Designing a minibinder against the endonuclease RusA

A glutamate on an exposed strand sits at the centre of this site on RusA, a crossover junction endodeoxyribonuclease from unclassified Caudoviricetes. The 69-residue starting binder lays a strand alongside it and reaches over with a helix and a loop.

Target sequence: MSNYKFEMPWPPTVNHYHQPARVNGKIRIVKGKDARQYAKACESHLAEIGVYNERIPEDTPLSMTLILHPPTNRKYDVDNRTKGIMDALSNANFYADDSQISQLKIIKGEKSKGGYVEVFISKLEKSI

Starting binder: GKKYRVYFKLPRKYPRARRKIRRAARQLERLLISERTFMRKMRRIRRRLLRSDPKFLSSPLSYSYIVTN

In silico complex, binder last:
């Protein structure tokens, strides 16, 4: 049983999330353009639907289920799409940190033009 | 039992979709439909938007629901 259900935009792949770049003559690891754009889109969207700044306490373990609706019929790896989603929720102060997610289920869904993700989040009882 | 609270917002240019989401939200909050049925309705609304507006570039539908026991 989920405590929260909402949708999120189709995330960039993990390969596009961090990229090396020359900054002031030095190589640094920075967020790529796609990752920055995704973060901004998610912030606005999550605020519109009332889940921005939910602040689930860090001592609350979570179960997360994602249903991925890809934009095309191309093959894709489900694990490459999760980091952007989890980071966007942390950035929006939905929860404190990705480490709170103790159960993760990822399901391939039907294609949808432009892509999107269905997100289900449940609070878990602590185990010993 | 379960209690649902539904939030939603859609662009004003999609008044039929907005009305359908509002109706489904009411039904879920009144426990007249299941979560599974609500989600099927949301996926159907998205599908209809994609058919009727070729320029609808699949943003997420702007809804959420929160469950309490």
């Amino acid at each position: 049983m989920s405590n929260y259900k909402f949708e999120m935009p189709w995330p960039p792949t993990v390969n596009h999330y961090h990229q090396p770049a020359r900054v002031n003559g030095k190589i640094r690891i920075v967020k790529g353009k796609d990752a920055r754009q995704y973060a901004k889109a998610c912030e606005s969207h999550l605020a519109e639907i009332g889940v921005y700044n939910e602040r689930i306490p860090e001592d609350t373990p979570l179960s997360m289920t994602l249903i991925l609706h890809p934009p095309t019929n191309r093959k894709y790896d489900v694990d490459n799409r999760t980091k952007g989603i989890m980071d966007a929720l942390s950035n929006a102060n939905f929860y404190a940190d990705d480490s709170q997610i103790s159960q993760l289920k990822i399901i391939k869904g039907e294609k949808s033009k432009g892509g999107y993700v269905e997100v289900f989040i449940s609070k878990l009882e602590k185990s010993i | 039992g379960k209690k649902y609270r539904v939030y939603f917002k859609l662009p004003r240019k999609y008044p039929r979709a907005r009305r359908k989401i509002r109706r489904a939200a009411r039904q879920l909050e009144r426990l007249l439909i299941s979560e599974r049925t609500f989600m099927r309705k949301m996926r159907r609304i998205r599908r209809r938007l994609l058919r009727s507006d070729p320029k609808f570039l699949s943003s997420p539908l702007s809804y959420s629901y929160i469950v309490t026991n």

The structures, and whether each change helps or hurts binding, are computed predictions that no measurement has confirmed. Each trial mutates the baseline, the best binder so far, and its mutations are carried forward only where stated.

1. Q: What do R46N, L61E and Y65D do together? Binder Arg46, in the second helix, salt-bridges target Glu7 and touches target Tyr116. The backbones of binder Leu61 (loop) and Tyr65 (second strand) hydrogen-bond to target Glu7 and Lys5, respectively. A: They are predicted to impair binding severely. No reliable complex emerges. Removing a positive charge and adding acids near a glutamate may be unfavorable, but this trial cannot separate the mutations.

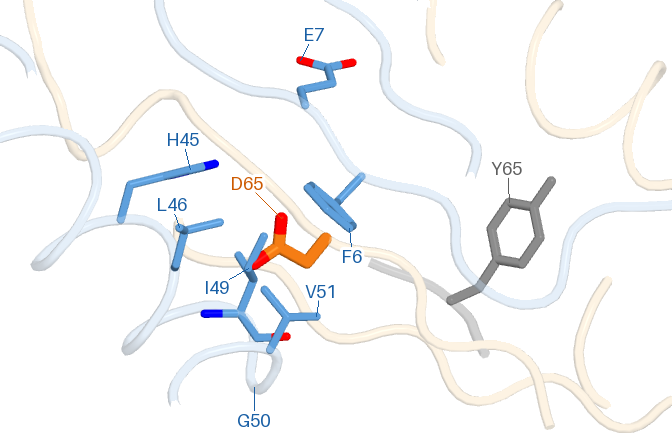
Y65D overlaid on the baseline pose near target Phe6, Glu7 and Ile49, with the old side chain gray, the new one orange and target residues blue. Only one of the repeated predictions is pictured each time, with dashes for its possible hydrogen bonds; only those that persist from model to model count as bonds in the text.

2. Q: What follows from L32K, at a binder loop position with no steady target contact? A: Predicted binding is essentially unchanged. The lysine also stays clear of the target, which probably explains why its charge is tolerated.

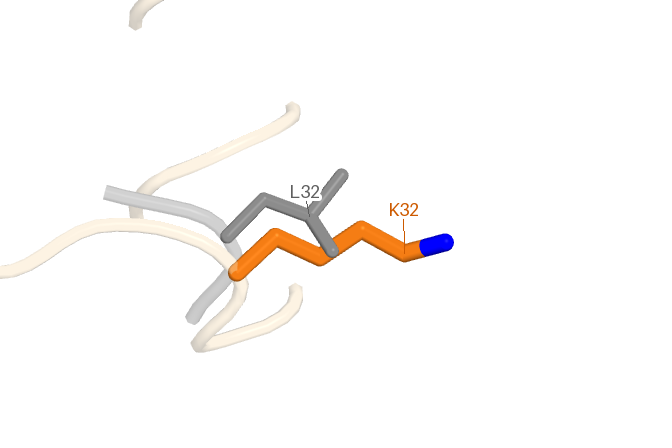
L32K, with no target residue close enough to show.

3. Q: How does R46N fare alone, replacing the arginine that meets target Glu7 and Tyr116? A: It brings a large predicted loss. The binder cannot be placed with confidence, probably because asparagine is too short and lacks the charge to pair with the glutamate. This mutation would suffice to explain trial 1, though its companions there are not necessarily harmless.

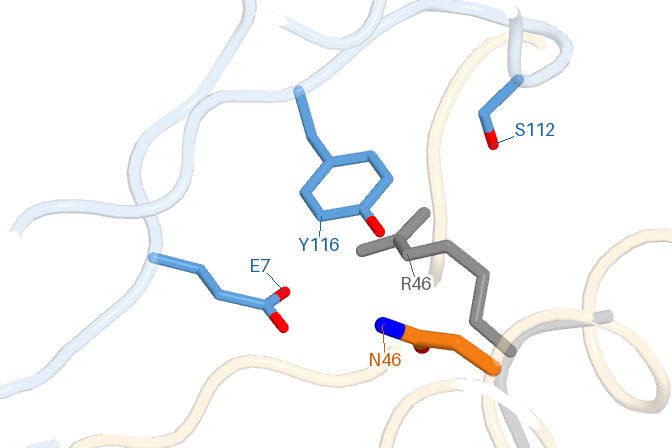
R46N overlaid on the baseline pose, with target Glu7, Ser112 and Tyr116.

4. Q: What happens with P15K, M39D and S59P? Binder Met39, in the second helix, rests against target Lys5, while binder Pro15 (first helix) and Ser59 (loop) have no steady partners. A: A large predicted gain makes this the new baseline. Binder Asp39 salt-bridges target Lys5, binder Pro59 meets target Gly114, and binder Lys15 stays free. Among other shifts, binder Lys9 gains a salt bridge to target Glu48, and binder Arg46 and Ser62 gain hydrogen bonds to target Tyr116 and His45, respectively. Charge pairing and a stiffer loop are plausible causes, but neither is isolated.

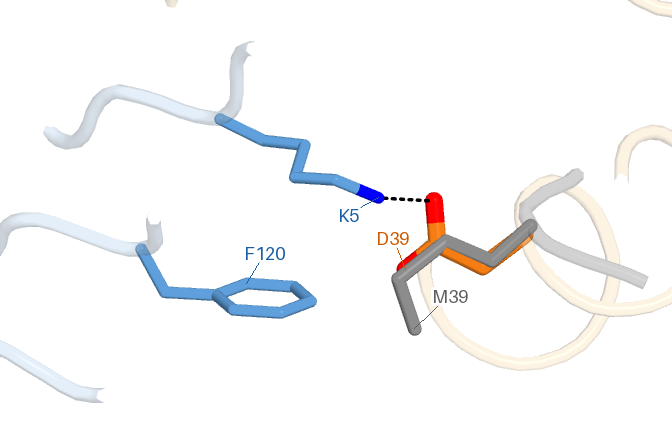
M39D beside target Lys5 and Phe120.

5. Q: Binder Ser62, in the second strand, hydrogen-bonds to target His45. What does S62H do? A: It is predicted to impair binding. The new ring leans on target His45 without that bond, and binder Leu57 loses touch with target Lys113. A small side chain may fit this spot more easily.

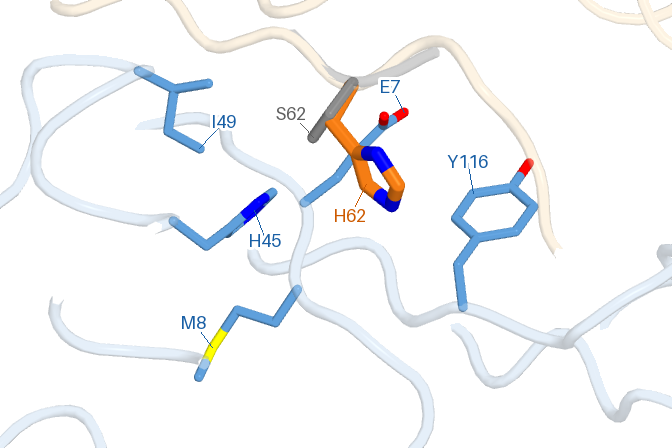
S62H with target Glu7, His45 and Ile49 nearby.

6. Q: What is the effect of R46T, where the arginine salt-bridges target Glu7 and now hydrogen-bonds to target Tyr116? A: The predicted loss is large. No dependable binding arrangement is found. Like asparagine, threonine is short and neutral, suggesting that polarity cannot replace arginine's reach and charge.

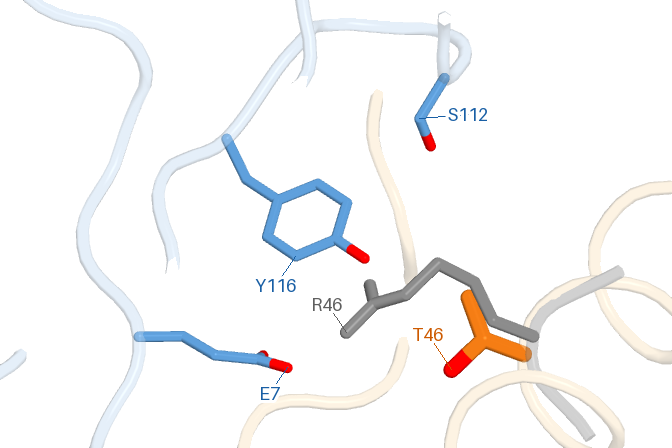
R46T with target Glu7, Ser112 and Tyr116.

7. Q: Binder Ile66, in the second strand, lies against target Tyr4. How does I66L fare? A: Predicted binding stays about level. Leucine keeps that contact, as seems reasonable for a similarly sized hydrophobic residue. New packing by binder Pro60 may offset losses elsewhere, including the salt bridge from binder Lys9 to target Glu48.

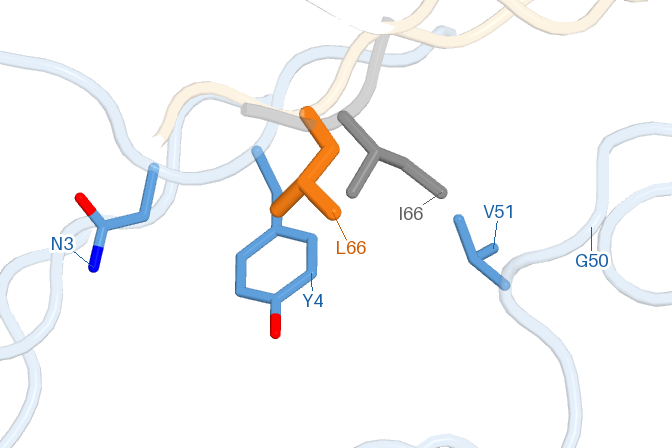
I66L near target Asn3, Tyr4, Gly50 and Val51.

8. Q: What do Y63N, I66F and V67S do to the second strand? Binder Tyr63 hydrogen-bonds to and lies against target Lys5 and Glu7, binder Ile66 touches target Tyr4, and binder Val67 pairs backbones with target Asn3. A: Together they are predicted to impair binding greatly. The binder's placement becomes uncertain. Losing the tyrosine ring or crowding the neighboring target strand could disrupt pairing, but no single mutation can be blamed.

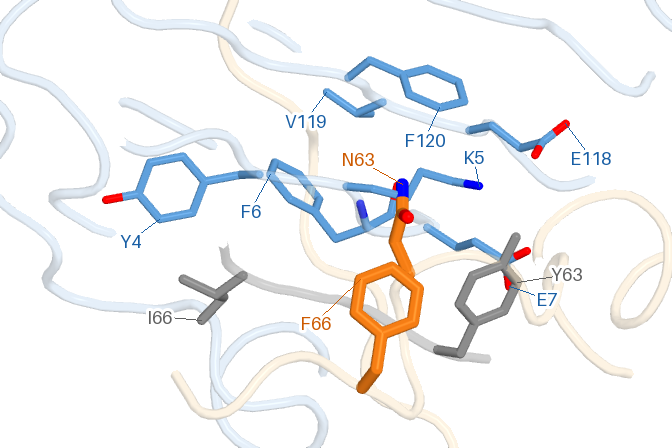
Y63N and I66F overlaid on the baseline pose, near target Tyr4, Lys5 and Glu7.

9. Q: What comes of R46W, L50Q and Y63P? Binder Arg46 and Tyr63 both engage target Glu7, while binder Leu50, in the second helix, grazes target Ser112 and Lys113. A: A large predicted loss follows, with no credible complex. Tryptophan cannot form the salt bridge, and proline lacks the backbone NH used in strand pairing, so either could be responsible.

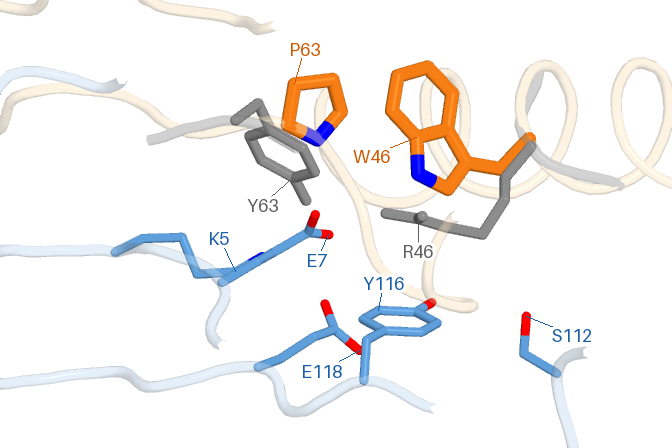
Y63P and R46W overlaid on the baseline pose, near target Lys5, Glu7 and Tyr116.

10. Q: Binder Lys9, in the first strand, salt-bridges Glu48 on the target's helix. What does K9Y do? A: It is predicted to impair binding sharply. Tyrosine still touches the glutamate but forms no salt bridge, and the hydrogen bond from binder Arg46 to target Tyr116 is among the other contacts lost. Positive charge appears to matter more here than packing.

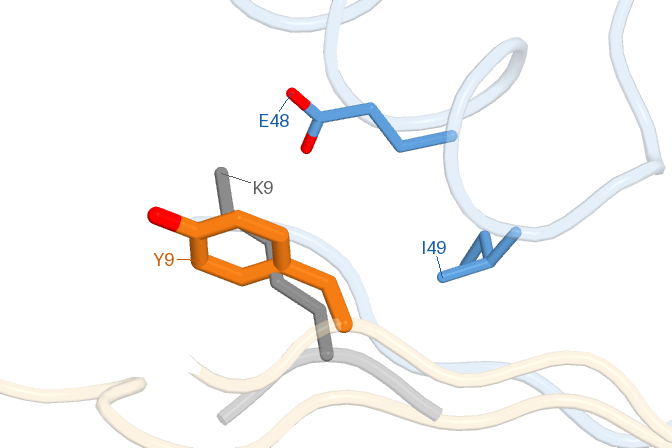
K9Y beside target Glu48 and Ile49.

11. Q: How does L61F fare, at a binder loop position that only brushes target Glu7? A: It is predicted to improve binding and joins the baseline. Phenylalanine makes equally scant contact, but binder Lys9 gains a hydrogen bond to target His45, and binder Arg47 a salt bridge to target Glu110. The benefit may be indirect, through how the binder settles.

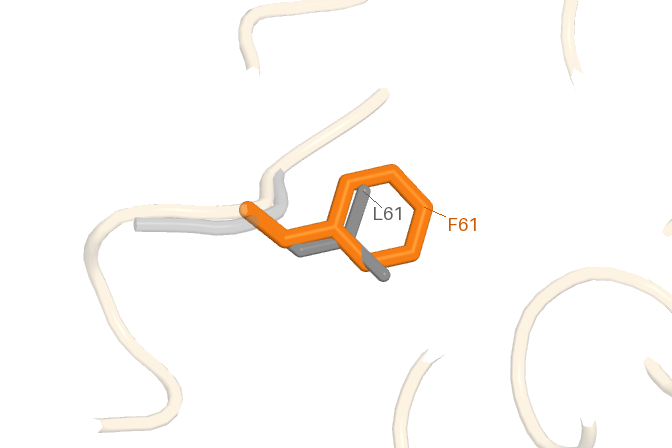
L61F, with no target residue within drawing distance.

12. Q: Binder Pro60, in the same loop, has no steady target contact in this baseline. What follows from P60M? A: The result is a predicted gain, and the mutation is kept. Methionine has no steady partner either, so the contacts do not explain it.

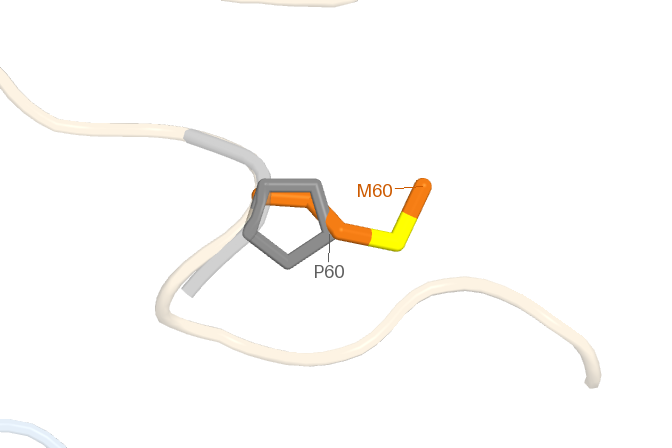
P60M, with no target residue near enough to draw.

13. Q: What does F8I do, where the binder's first strand lightly touches target Ile49? A: Predicted binding hardly moves. That contact disappears, as does a backbone hydrogen bond from binder Tyr63 to target Glu7. The phenylalanine ring apparently contributes little to the interface.

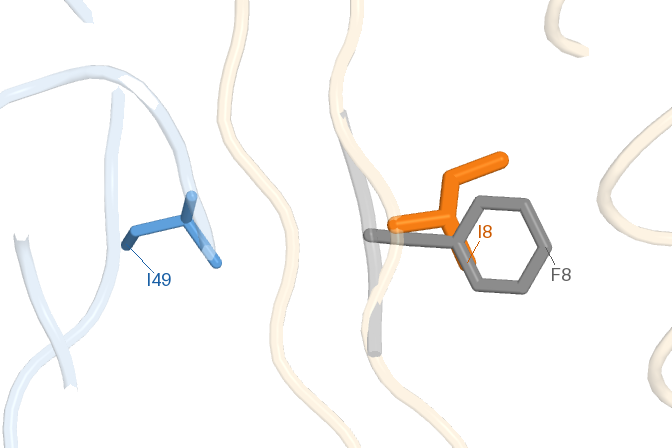
F8I near target Ile49.

14. Q: What happens with I21V, L57S and F61L? Binder Ile21, in the first helix, has no steady target contact. In the loop, binder Leu57 rests on target Lys113 and Gly114, and binder Phe61 skims target Glu7. A: There is no appreciable predicted change. Binder Ser57 retains only the lysine contact, while the other two positions behave as before. Undoing L61F might be expected to cost something, so its benefit may depend on context or be made up by the other mutations.

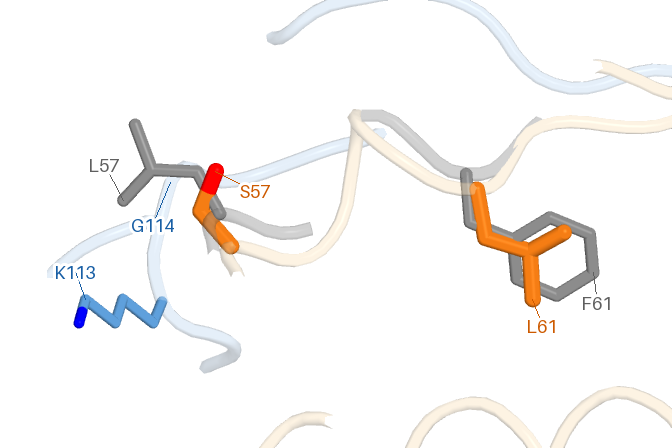
L57S and F61L with target Lys113 and Gly114.

15. Q: How do F61K, S62F and Y65D fare? Binder Phe61 and Ser62 graze target Glu7, the serine also brushing target His45 and Ile49. Binder Tyr65 pairs backbones with target Lys5 and lies against it. A: They produce a large predicted loss, leaving no trustworthy pose. Aspartate favors strands less than tyrosine does, and bulk at position 62 was unfavorable in trial 5, but the individual effects are unresolved.

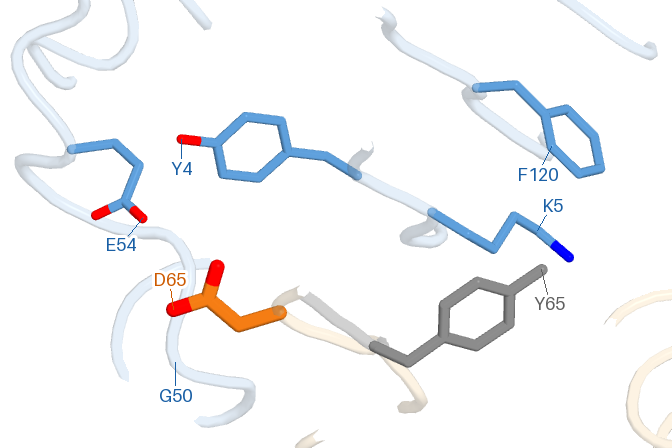
Y65D overlaid on the baseline pose, near target Tyr4, Lys5 and Phe120.

16. Q: Binder Val67 meets target Asn3 through both packing and backbone pairing. What does V67A do? A: Binding is predicted to stay much the same. Alanine gives up the packing but keeps the backbone hydrogen bond, suggesting that the main chain does most of the work here.

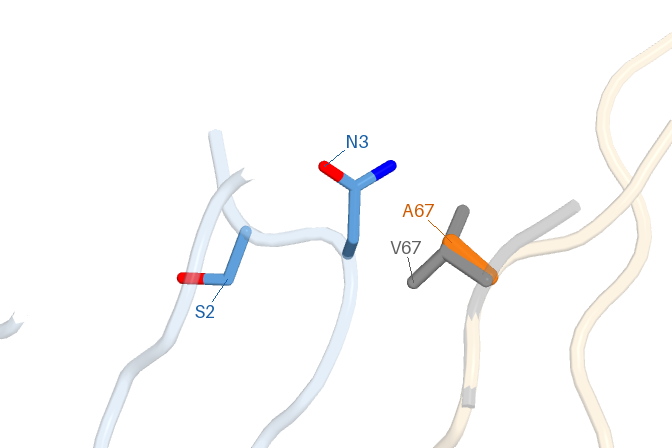
V67A beside target Ser2 and Asn3.

17. Q: What results from F56Y, S64W and N69Q? Binder Ser64, in the second strand, nestles against target Phe6 and Ile49 and hydrogen-bonds to the latter's backbone. Binder loop residues Phe56 and Asn69 just reach target Lys113 and Met1, respectively. A: The combination is predicted to impair binding heavily. No convincing complex is modelled. Tryptophan may not fit between the target's strand and helix, although the two milder substitutions cannot be cleared.

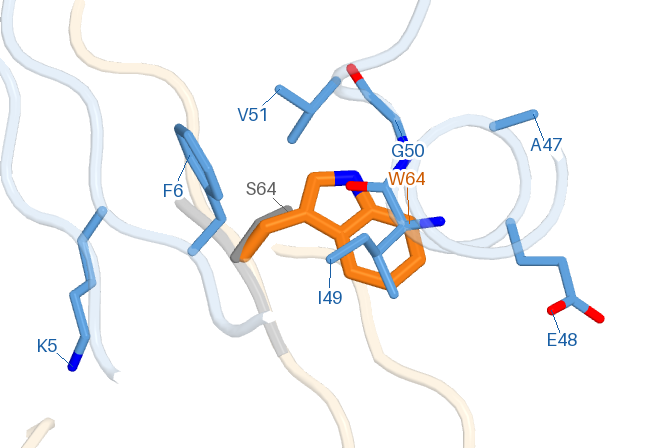
S64W overlaid on the baseline pose, near target Phe6, Ile49 and Gly50.

18. Q: What do K9Q, R47H and S58L do? Binder Lys9 and Arg47 (second helix) salt-bridge target Glu48 and Glu110, respectively, and binder Ser58 (loop) hydrogen-bonds to target Ser112 and Lys113. A: The outcome is a large predicted loss. Binder Gln9 merely touches target Glu48, binder His47 has no steady partner, and binder Leu58 lies against target Gly115 and Tyr116 without hydrogen bonds. The salt bridge from binder Arg43 to target Glu118 also goes. Packing seems a poor substitute for this polar network, though each mutation's share is unknown.

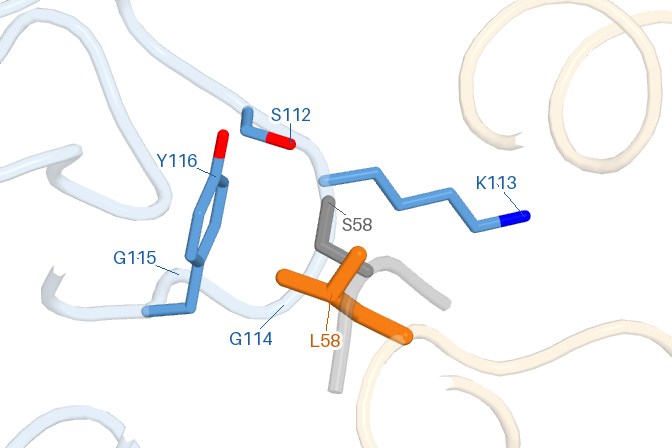
S58L beside the target stretch from Ser112 to Tyr116.

19. Q: What is the effect of P54E, F61E and Y63P? The backbone of binder Pro54, in the loop, hydrogen-bonds to target Lys113. Binder Phe61 brushes target Glu7, with which binder Tyr63 pairs backbones. A: These mutations are predicted to impair binding severely, and the binder finds no well-defined position. Proline may break the strand pairing, as suspected in trial 9, and the added acids may repel nearby target glutamates.

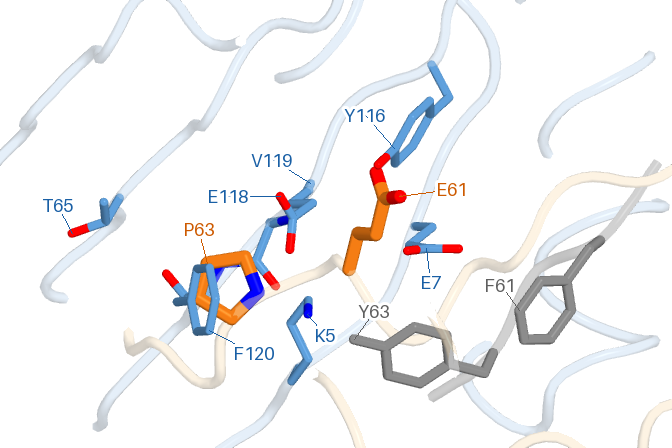
Y63P and F61E overlaid on the baseline pose, near target Lys5, Glu7 and Glu118.

The best design overall is the baseline from trial 12, carrying P15K, M39D, S59P, P60M and L61F. It shows a large predicted gain over the start, and its interface is modelled with confidence.

Final binder: GKKYRVYFKLPRKYKRARRKIRRAARQLERLLISERTFDRKMRRIRRRLLRSDPKFLSPMFSYSYIVTN

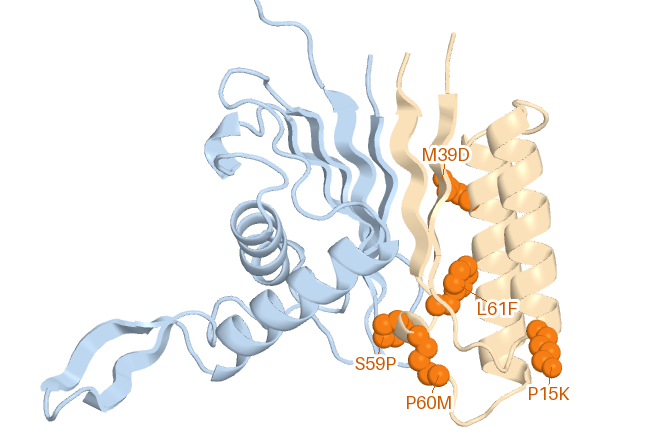
The final complex, with the target pale blue, the binder pale orange and the side chains that differ from the start as orange spheres.

The predictions favor a binder whose strand, from Tyr63 to Val67, pairs with target Glu7, Lys5 and Asn3, surrounded by complementary charges. The clearest needs are arginine at binder position 46, facing target Glu7 and Tyr116, and lysine at position 9, facing target Glu48. Binder Asp39, Arg43 and Arg47 add salt bridges to target Lys5, Glu118 and Glu110, and binder Ser58 hydrogen-bonds to the target's loop, though none is tested alone.

Along the binder strand, the favored pattern is serine at 62 and 64, tyrosine at 63 and 65, isoleucine or leucine at 66, and valine or alanine at 67. In the preceding loop, Met60 and Phe61 bring predicted gains despite little direct contact. The predictions argue against neutral replacements at binder positions 9 and 46 and against bulk at 62. On the weaker evidence of combined mutations, they also argue against proline or asparagine at 63, tryptophan at 64 and aspartate at 65.